The target is an acetylxylan esterase from Streptomyces, or possibly one domain of it: THPPHPHTTRRQHTRAAGAAAAAKPHDAVDAERVAVLGGSQGGGLALAVAGLRDDVAATVADVPFLCHYRRASQITDAGPYAEIARWLSGHRFRIEEAMETLSYFDGVNFAARASAPAWFSVGLMDRVCPSSTVFAAYHRYAGPAEIEVFPYNGHEGGAEYDLPRKLGALRGVFGA

The starting binder is a nanobody (VHH): EVQLVESGGGLVQAGGSLRLSCVASGITLRDNLLAWYRQPPGNERDWVATIVQDTEHYADSVKGRFTVSRDNAKNTLYLQMNSLEPEDTATYYCWDDDYDIWGQGTLVTVSS

Backbone model:
């Protein structure tokens, strides 16, 4: 009796706002508006959901991972992107194959398909998700987008200091 | 060898203008996130502006007065500083965020 609602992905910073909508003679899309939020890997997944689904009303991507794999693997010397670079160094004949495969999971490509308003954050000192890869996703985002820049912060981004902006954005979208 | 070299600093009267340049060698700036920071005498380094592709971001203290730009053909980052005030006195550094490379700095002194 509980068919799965088309939902956003849940993350440590993500709230899923999903419920089966009932009582309308048509499938009224406005009754099933959801926000997708996440940081790091969750931020990249939020972009993926925003690009793949039509029922997203707001996207929050904090220091998103999974963006611009080709660049990230070339400029990162630590963390998960560096693991990709190390694998490529031992598999040079498969670099283009790997990049083509990764492109299907790249937040830049999902951002290019996403229409909901989005709020990005980036830390200029971030060594896990290099700031230019975050900006690549922001720059390609098809819907309205803004980005908050934390010039002295690393992968923590704005942390609790960014919360008022994000809550204000969600209130604006959902009328609260 | 990879280097960022700032130039264009000097002494200028309040209300005046200067244009700083940062020329890169050994790397290409085109796709990198680039920034200007400044260190006032006796103080910590402060962020001034960031540029990546088509987006520019500025510290509140310089919005409307400073413009960051890039000339990819010359591999050069610029900072146009207008309406200078004595509090803008600092050593200005360019930074390539992606490679974590700093220039040596260029001193700007704004006299009243």
């Amino acid at each position: 009796t509980h068919p799965p609602h088309p939902h956003t992905t849940r993350r440590q910073h993500t709230r899923a706002a999903g419920a089966a909508a009932a009582a309308k003679p048509h499938d009224a899309v406005d009754a099933e508006r959801v926000a997708v939020l996440g940081g790091s890997q969750g931020g990249g997944l939020a972009l993926a959901v925003a690009g793949l689904r039509d029922d997203v009303a707001a996207t929050v991507a904090d220091v998103p991972f999974l963006c611009h794999y080709r660049r990230a693997s070339q400029i990162t010397d630590a963390g998960p992107y560096a693991e990709i670079a190390r694998w490529l160094s031992g598999h040079r004949f498969r670099i283009e194959e790997a990049m083509e495969t990764l492109s299907y999971f790249d937040g830049v490509n999902f951002a290019a398909r996403a229409s909901a308003p989005a709020w990005f954050s980036v830390g200029l000192m971030d060594r896990v998700c290099p700031s230019s890869t975050v900006f690549a996703a922001y720059h390609r985002y098809a819907g309205p987008a803004e980005i908050e820049v934390f010039p002295y912060n690393g992968h923590e981004g704005g942390a609790e200091y960014d919360l008022p902006r994000k809550l204000g954005a969600l209130r604006g979208v959902f009328g609260a | 060898e990879v280097q960022l070299v700032e130039s264009g600093g000097g002494l200028v009267q309040a209300g005046g203008s200067l244009r700083l340049s940062c020329v890169a060698s050994g790397i290409t700036l085109r796709d990198n996130l680039l920034a200007w920071y400044r260190q006032p005498p006796g103080n910590e380094r402060d962020w001034v502006a960031t540029i990546v592709q088509d987006t520019e971001h500025y510290a509140d203290s310089v919005k409307g007065r400073f413009t960051v730009s890039r000339d990819n053909a010359k591999n050069t980052l610029y900072l146009q500083m207008n309406s200078l005030e004595p509090e803008d006195t600092a050593t200005y550094y360019c930074w390539d965020d992606d490679y974590d490379i700093w220039g040596q700095g260029t001193l700007v002194t704004v006299s009243s």

The site on the target combines helix residues, including Arg71, Ile75, Ser131, Ser132, Phe135 and His139, with strand residue Val149 and loop residues Leu124, Met125, Arg127, Pro151 and Tyr152. The nanobody meets it with all three CDR loops and part of its framework. Numbering runs sequentially along each chain rather than by an antibody scheme, and every substitution is in the binder. All structures and binding effects here are model predictions, so experiments could show something different.

The first mutant combines Asp97Glu, Tyr99Phe and Asp100Leu in CDR3. On the target, Asp97 touches Leu124 and hydrogen-bonds to Ser131, Tyr99 rests on Ile75, and Asp100 forms a salt bridge with Arg127. Our model estimates that the trio greatly diminishes binding, so the starting design remains the running best. The mutant has no reliable placement on the target. Losing the charge opposite Arg127 may contribute, but the three effects cannot be separated.

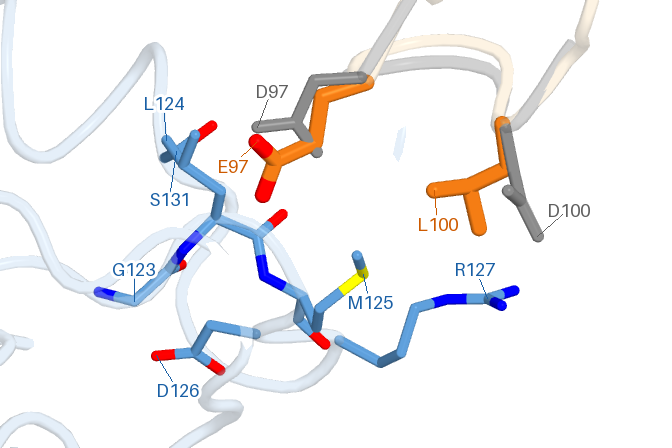
Asp97Glu and Asp100Leu overlaid on the earlier pose near Leu124, Arg127 and Ser131, with old side chains gray, new ones orange and target residues blue. In every panel, a dashed line is a polar contact in that particular model; a bond that most other predictions lack is treated as absent in the text.

Next come Gln53Glu in CDR2 and Asp98Ser and Tyr99Phe in CDR3. Gln53 lies against target His139 and Tyr99 against Ile75, while Asp98 pairs with Arg71, touches Ile75 and hydrogen-bonds to Ser132. Relative to the running best, this mutant is predicted to bind far worse. Again the model cannot dock it with confidence. Serine cannot form the Arg71 salt bridge, making it one suspect among three.

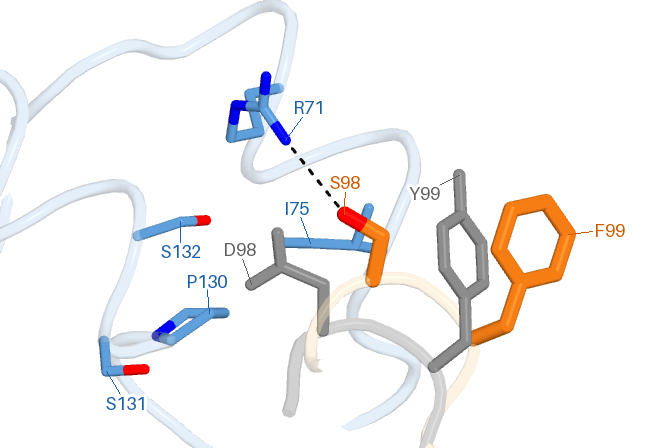
Asp98Ser and Tyr99Phe near target Arg71, Ile75 and Ser132.

Asp98Ile alone changes that same aspartate, the partner of target Arg71, Ile75 and Ser132. Assuming the binder acquires it, the complex is expected to be much less stable. No dependable pose emerges. Isoleucine can offer neither a salt bridge nor a side-chain hydrogen bond, which suggests that these polar links help anchor CDR3.

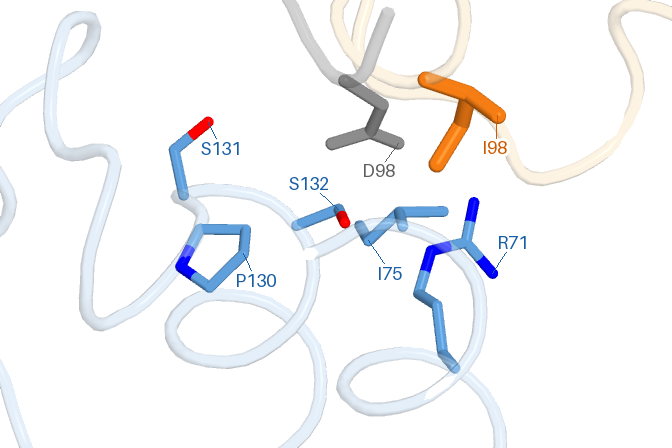
Asp98Ile near target Arg71, Ile75 and Ser132.

Asp97Thr replaces the CDR3 aspartate that touches target Leu124 and bonds to Ser131. Our model estimates that it greatly boosts binding, and this mutant becomes the running best. Thr97 keeps the Ser131 bond and adds a backbone hydrogen bond to Arg127. A small hydroxyl side chain may satisfy Ser131 without the cost of stripping water from a charge beside hydrophobic Leu124.

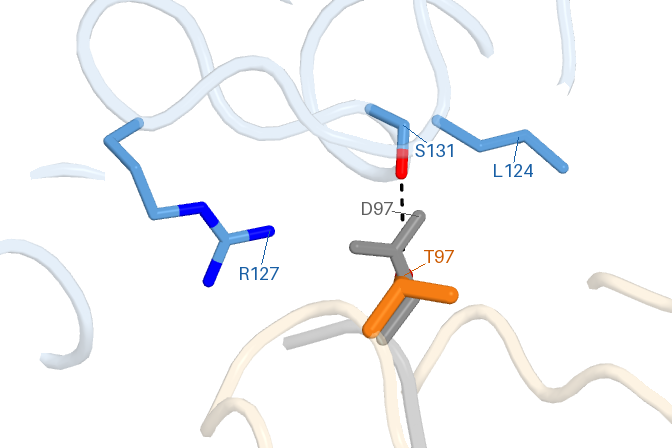
Asp97Thr with target Leu124, Arg127 and Ser131.

Gln53Glu, Asp54Arg and Thr55Ser alter CDR2 together. In the running best, Gln53 and Thr55 both touch and hydrogen-bond to target His139, Thr55 also meets Phe135, and Asp54 has no consistent partner. The mutant is predicted to bind better, and all three substitutions are carried forward. Glu53 and Ser55 retain the His139 bonds, while Arg54 lies against that histidine and bonds to its backbone. Engaging His139 more fully may explain the gain, though no single substitution can be credited.

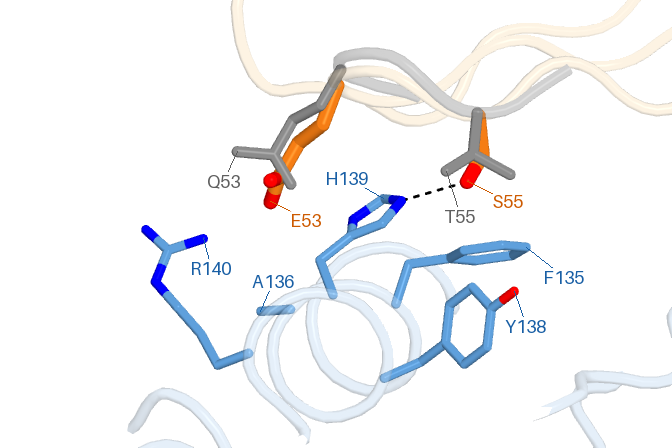
Thr55Ser and Gln53Glu near target Phe135, His139 and Arg140.

Val52Glu changes a CDR2 residue that sits against target Ser132 and Phe135. With this substitution, the modelled complex is less stable. Glu52 keeps Phe135 and hydrogen-bonds to His139, but binder Glu53 loses its hold on that histidine and Ser55 leaves Phe135. The longer side chain seems to displace its neighbors, so its new bond is merely a trade.

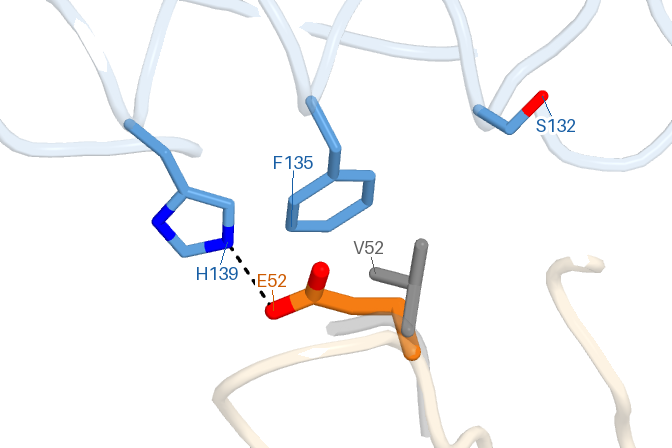
Val52Glu with target Ser132, Phe135 and His139.

Leu33Val shortens a CDR1 side chain nestled among target Leu124, Ser131, Ser132 and Phe135. Our model estimates that binding is essentially unchanged, and the running best keeps leucine. Val33 no longer reaches Leu124 but holds the other contacts. Nearby, binder Val52 picks up His139 while Ser55 loses Phe135, and these small shifts may balance out.

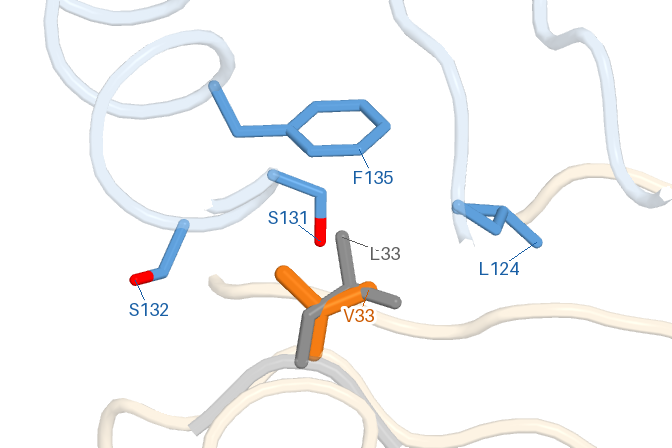
Leu33Val among target Leu124, Ser131, Ser132 and Phe135.

Asp100Glu lengthens the CDR3 acid that, in the running best, lies against target Arg127. By comparison, the mutant is predicted to bind far worse. Glu100 does form a salt bridge with Arg127, but binder Thr97 loses its backbone bond to that arginine and Trp95 loses target Leu124. Accommodating an extra methylene may shift the loop at a cost the salt bridge cannot repay.

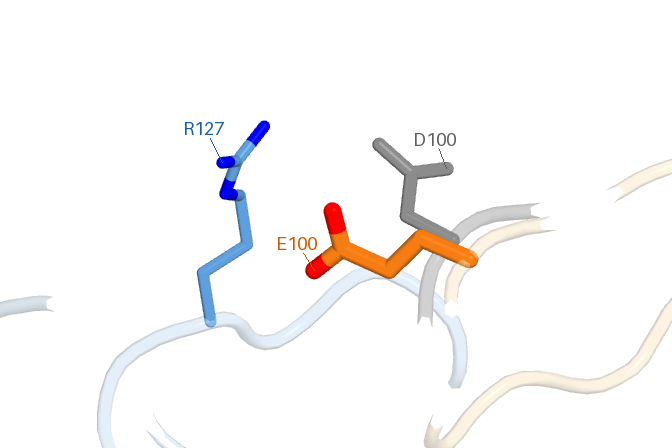
Asp100Glu beside target Arg127.

Asn32Phe, Arg54Asn and Asp100Gly span all three CDRs. Asn32 hydrogen-bonds to target Arg71, Arg54 engages His139, and Asp100 meets Arg127. Assuming the binder acquires all three, the complex is expected to be much less stable. Phe32 moves onto Ile75, Asn54 finds no lasting partner, and Gly100 only grazes Arg127. Giving up polar partners in several places probably outweighs the new hydrophobic contact, but the individual costs are unknown.

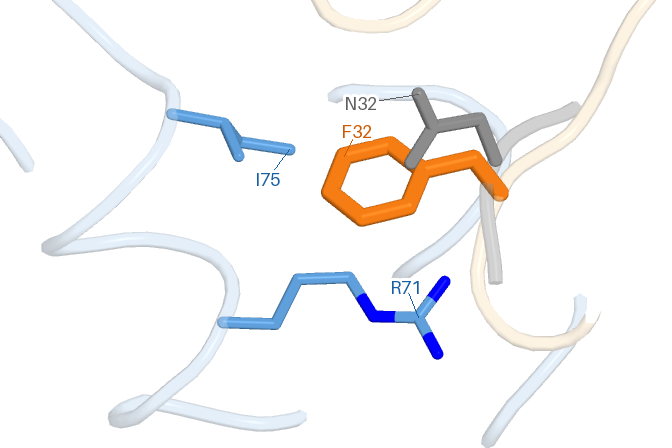
Asn32Phe with target Arg71 and Ile75.

Val52Leu enlarges the valine facing target Ser132 and Phe135 while keeping it nonpolar. Our model estimates that this diminishes binding. Leu52 retains both contacts and extends to His139, so lost contacts do not account for the result. Since glutamate is also disfavored here, the position may simply suit a compact side chain.

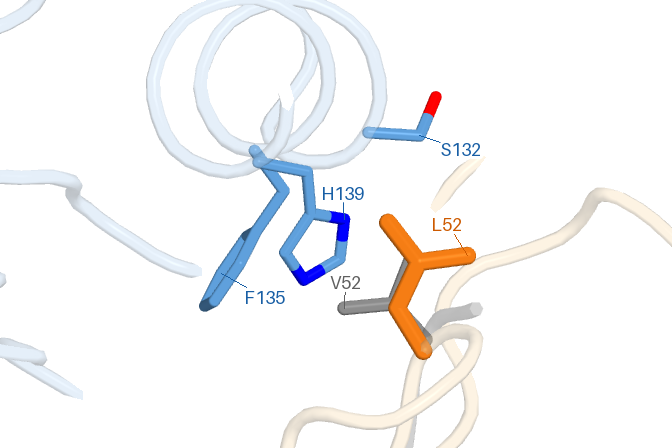
Val52Leu with target Ser132, Phe135 and His139.

Thr50Ser removes a methyl group from a CDR2 residue touching target Leu124. Relative to the running best, the mutant is predicted to bind about the same, and threonine stays. Ser50 hardly reaches Leu124, while binder Tyr37 gains contact with target Met125. The threonine contact apparently contributes little, or its loss is offset.

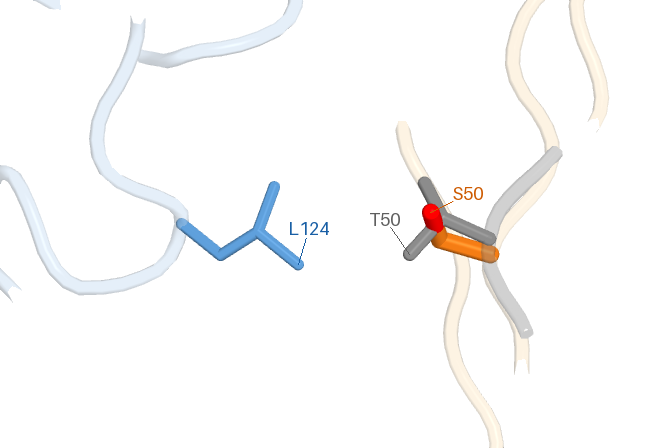
Thr50Ser beside target Leu124.

Thr97Leu replaces the threonine that bonds to target Ser131 and, through a backbone hydrogen bond, to Arg127. With leucine here, the modelled complex is much less stable. Leu97 keeps the Arg127 link and rests on Leu124, but the Ser131 bond disappears and binder Trp95 loses Leu124. Taken with the aspartate comparison, this suggests a preference for a small, polar, uncharged side chain.

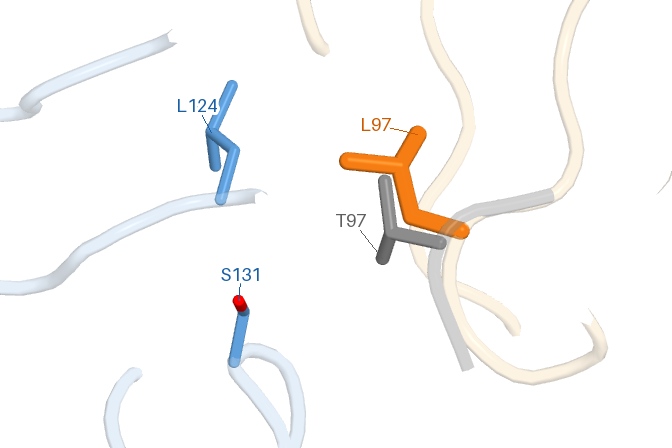
Thr97Leu with target Leu124 and Ser131.

His57Trp enlarges a CDR2 ring that lies on target Phe135 and Val149. Our model estimates that it weakens binding. Trp57 keeps both partners and adds Ile147, so the contacts alone leave the decline unexplained. The larger ring may fit awkwardly despite touching more surface.

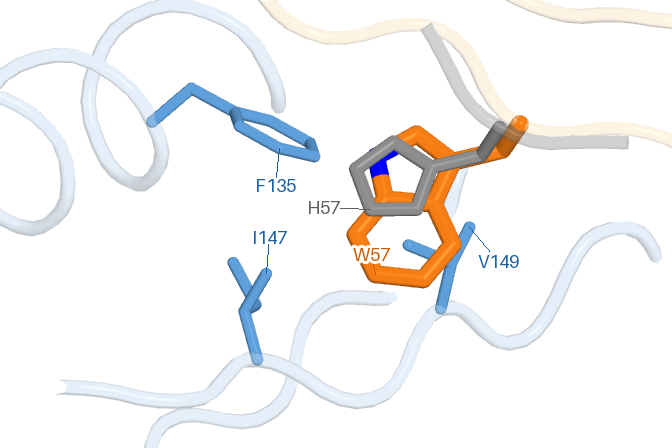
His57Trp with target Phe135, Ile147 and Val149.

Leu33Ile moves the branch point of the side chain lying among target Leu124, Ser131, Ser132 and Phe135. Relative to the running best, it is predicted to bind far worse. Ile33 loses Leu124, and the surrounding shifts match those of the tolerated valine. Contacts therefore cannot explain the difference, though isoleucine's additional methyl group may be hard to accommodate.

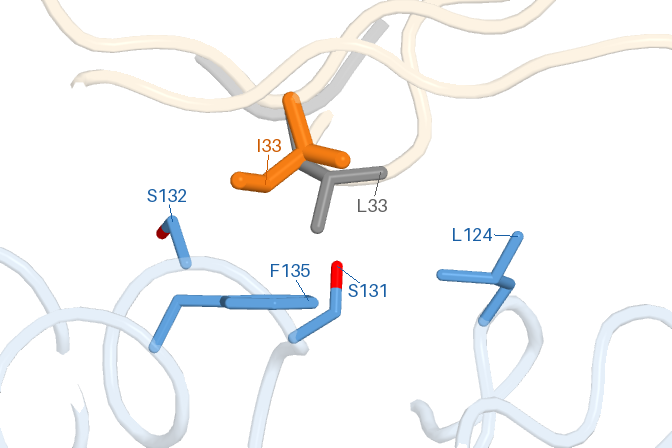
Leu33Ile among target Leu124, Ser131, Ser132 and Phe135.

Tyr99Arg replaces the CDR3 ring resting on target Ile75. Assuming the binder acquires it, the complex is expected to be about as stable as before, and tyrosine is retained. Arg99 gives up Ile75 and hydrogen-bonds to the backbone of target Gln74. One modest interaction appears to stand in for another.

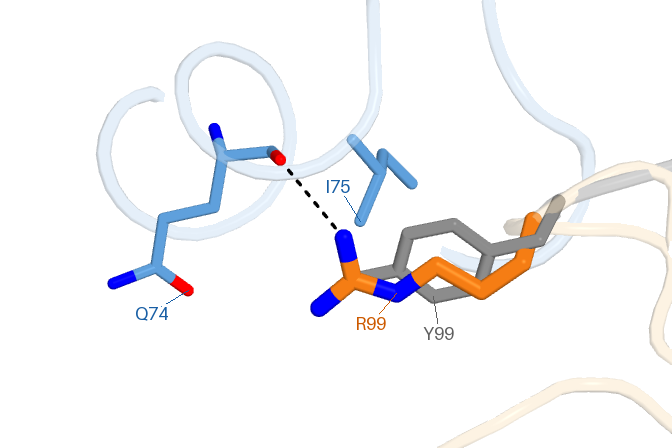
Tyr99Arg with target Gln74 and Ile75.

Thr50Ile puts a larger, nonpolar side chain in place of the threonine touching target Leu124. Our model estimates that it boosts binding, making this mutant the running best. Ile50 contacts Phe135 and Val149 as well as Leu124. It probably fills a hydrophobic space that both threonine and serine are too small and polar to exploit.

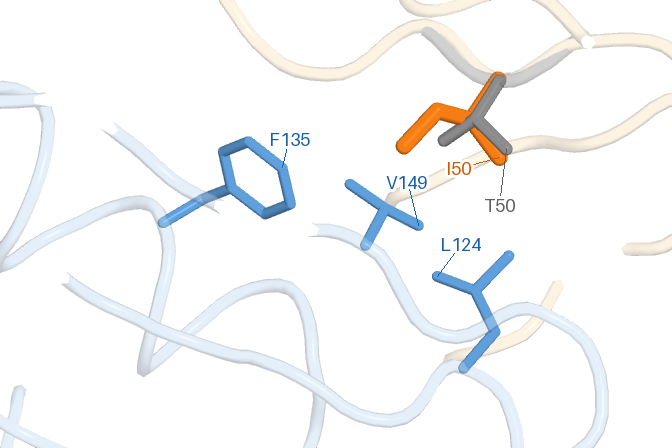
Thr50Ile with target Leu124, Phe135 and Val149.

Ser55Tyr changes the CDR2 serine that touches target Phe135 and hydrogen-bonds to His139. Relative to the running best, the mutant is predicted to bind far worse. Tyr55 lies against Phe135 and Tyr138 but loses the His139 bond, and binder Arg54 lets go of His139 too. The bulky ring likely pushes the loop away from the histidine.

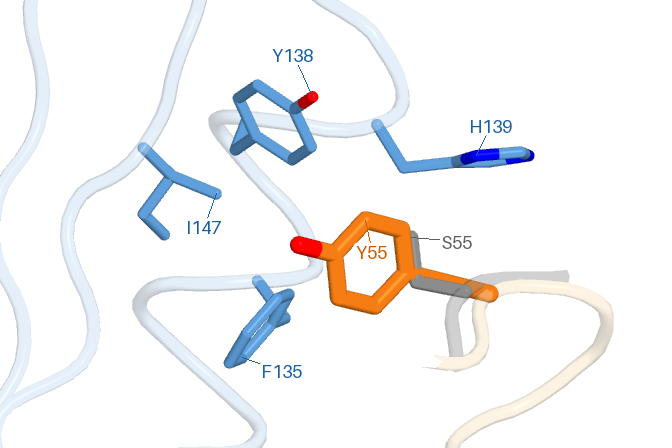
Ser55Tyr near target Phe135, Tyr138, His139 and Ile147.

The best design overall carries Thr50Ile, Gln53Glu, Asp54Arg, Thr55Ser and Asp97Thr. It has a confidently modelled interface and is predicted to bind far better than the starting nanobody.

Its sequence is: EVQLVESGGGLVQAGGSLRLSCVASGITLRDNLLAWYRQPPGNERDWVAIIVERSEHYADSVKGRFTVSRDNAKNTLYLQMNSLEPEDTATYYCWDTDYDIWGQGTLVTVSS

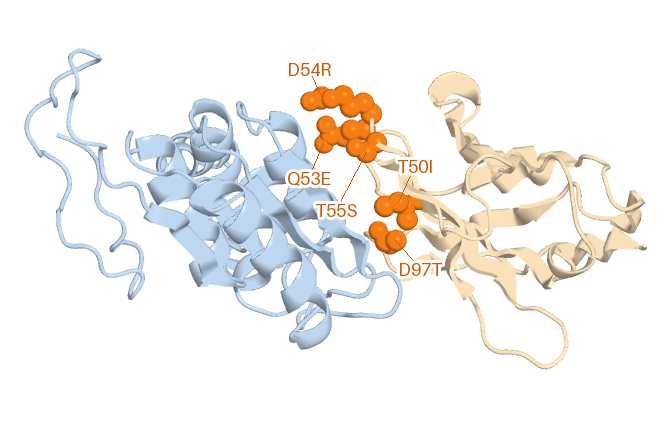
The final complex, with the target pale blue, the binder pale orange and side chains that differ from the start as orange spheres.

For this target, the predictions favor a well-fitted hydrophobic center with polar contacts around it. Binder Leu33, Ile50, Val52 and His57 cover target Phe135 and, between them, Leu124 and Val149. Position 50 benefits from nonpolar bulk, 52 prefers compact valine, and 33 accepts leucine or valine. Binder Trp95 on Leu124 and Met125, and framework Tyr37 and Trp47 at Pro151 and Tyr152, complete the surface, although their importance is untested.

Around that center, the predictions favor aspartate at 98 and 100, paired in the final model with target Arg71 and Arg127, while binder Asp31 and Asn32 also bond to Arg71. Position 97 suits small, neutral threonine, which retains its backbone bond to Arg127 in that model, though not the Ser131 bond. Binder Glu53, Arg54 and a small hydroxyl residue at 55 surround target His139, with Glu53 also forming a salt bridge to Arg140. Position 99 accepts either tyrosine or arginine.

The predictions argue against extra bulk at 52, 55 and 57, isoleucine at 33, large nonpolar residues at 97 and 98, and a longer acid at 100. A new contact is no guarantee of improvement, particularly when it costs neighboring residues their own.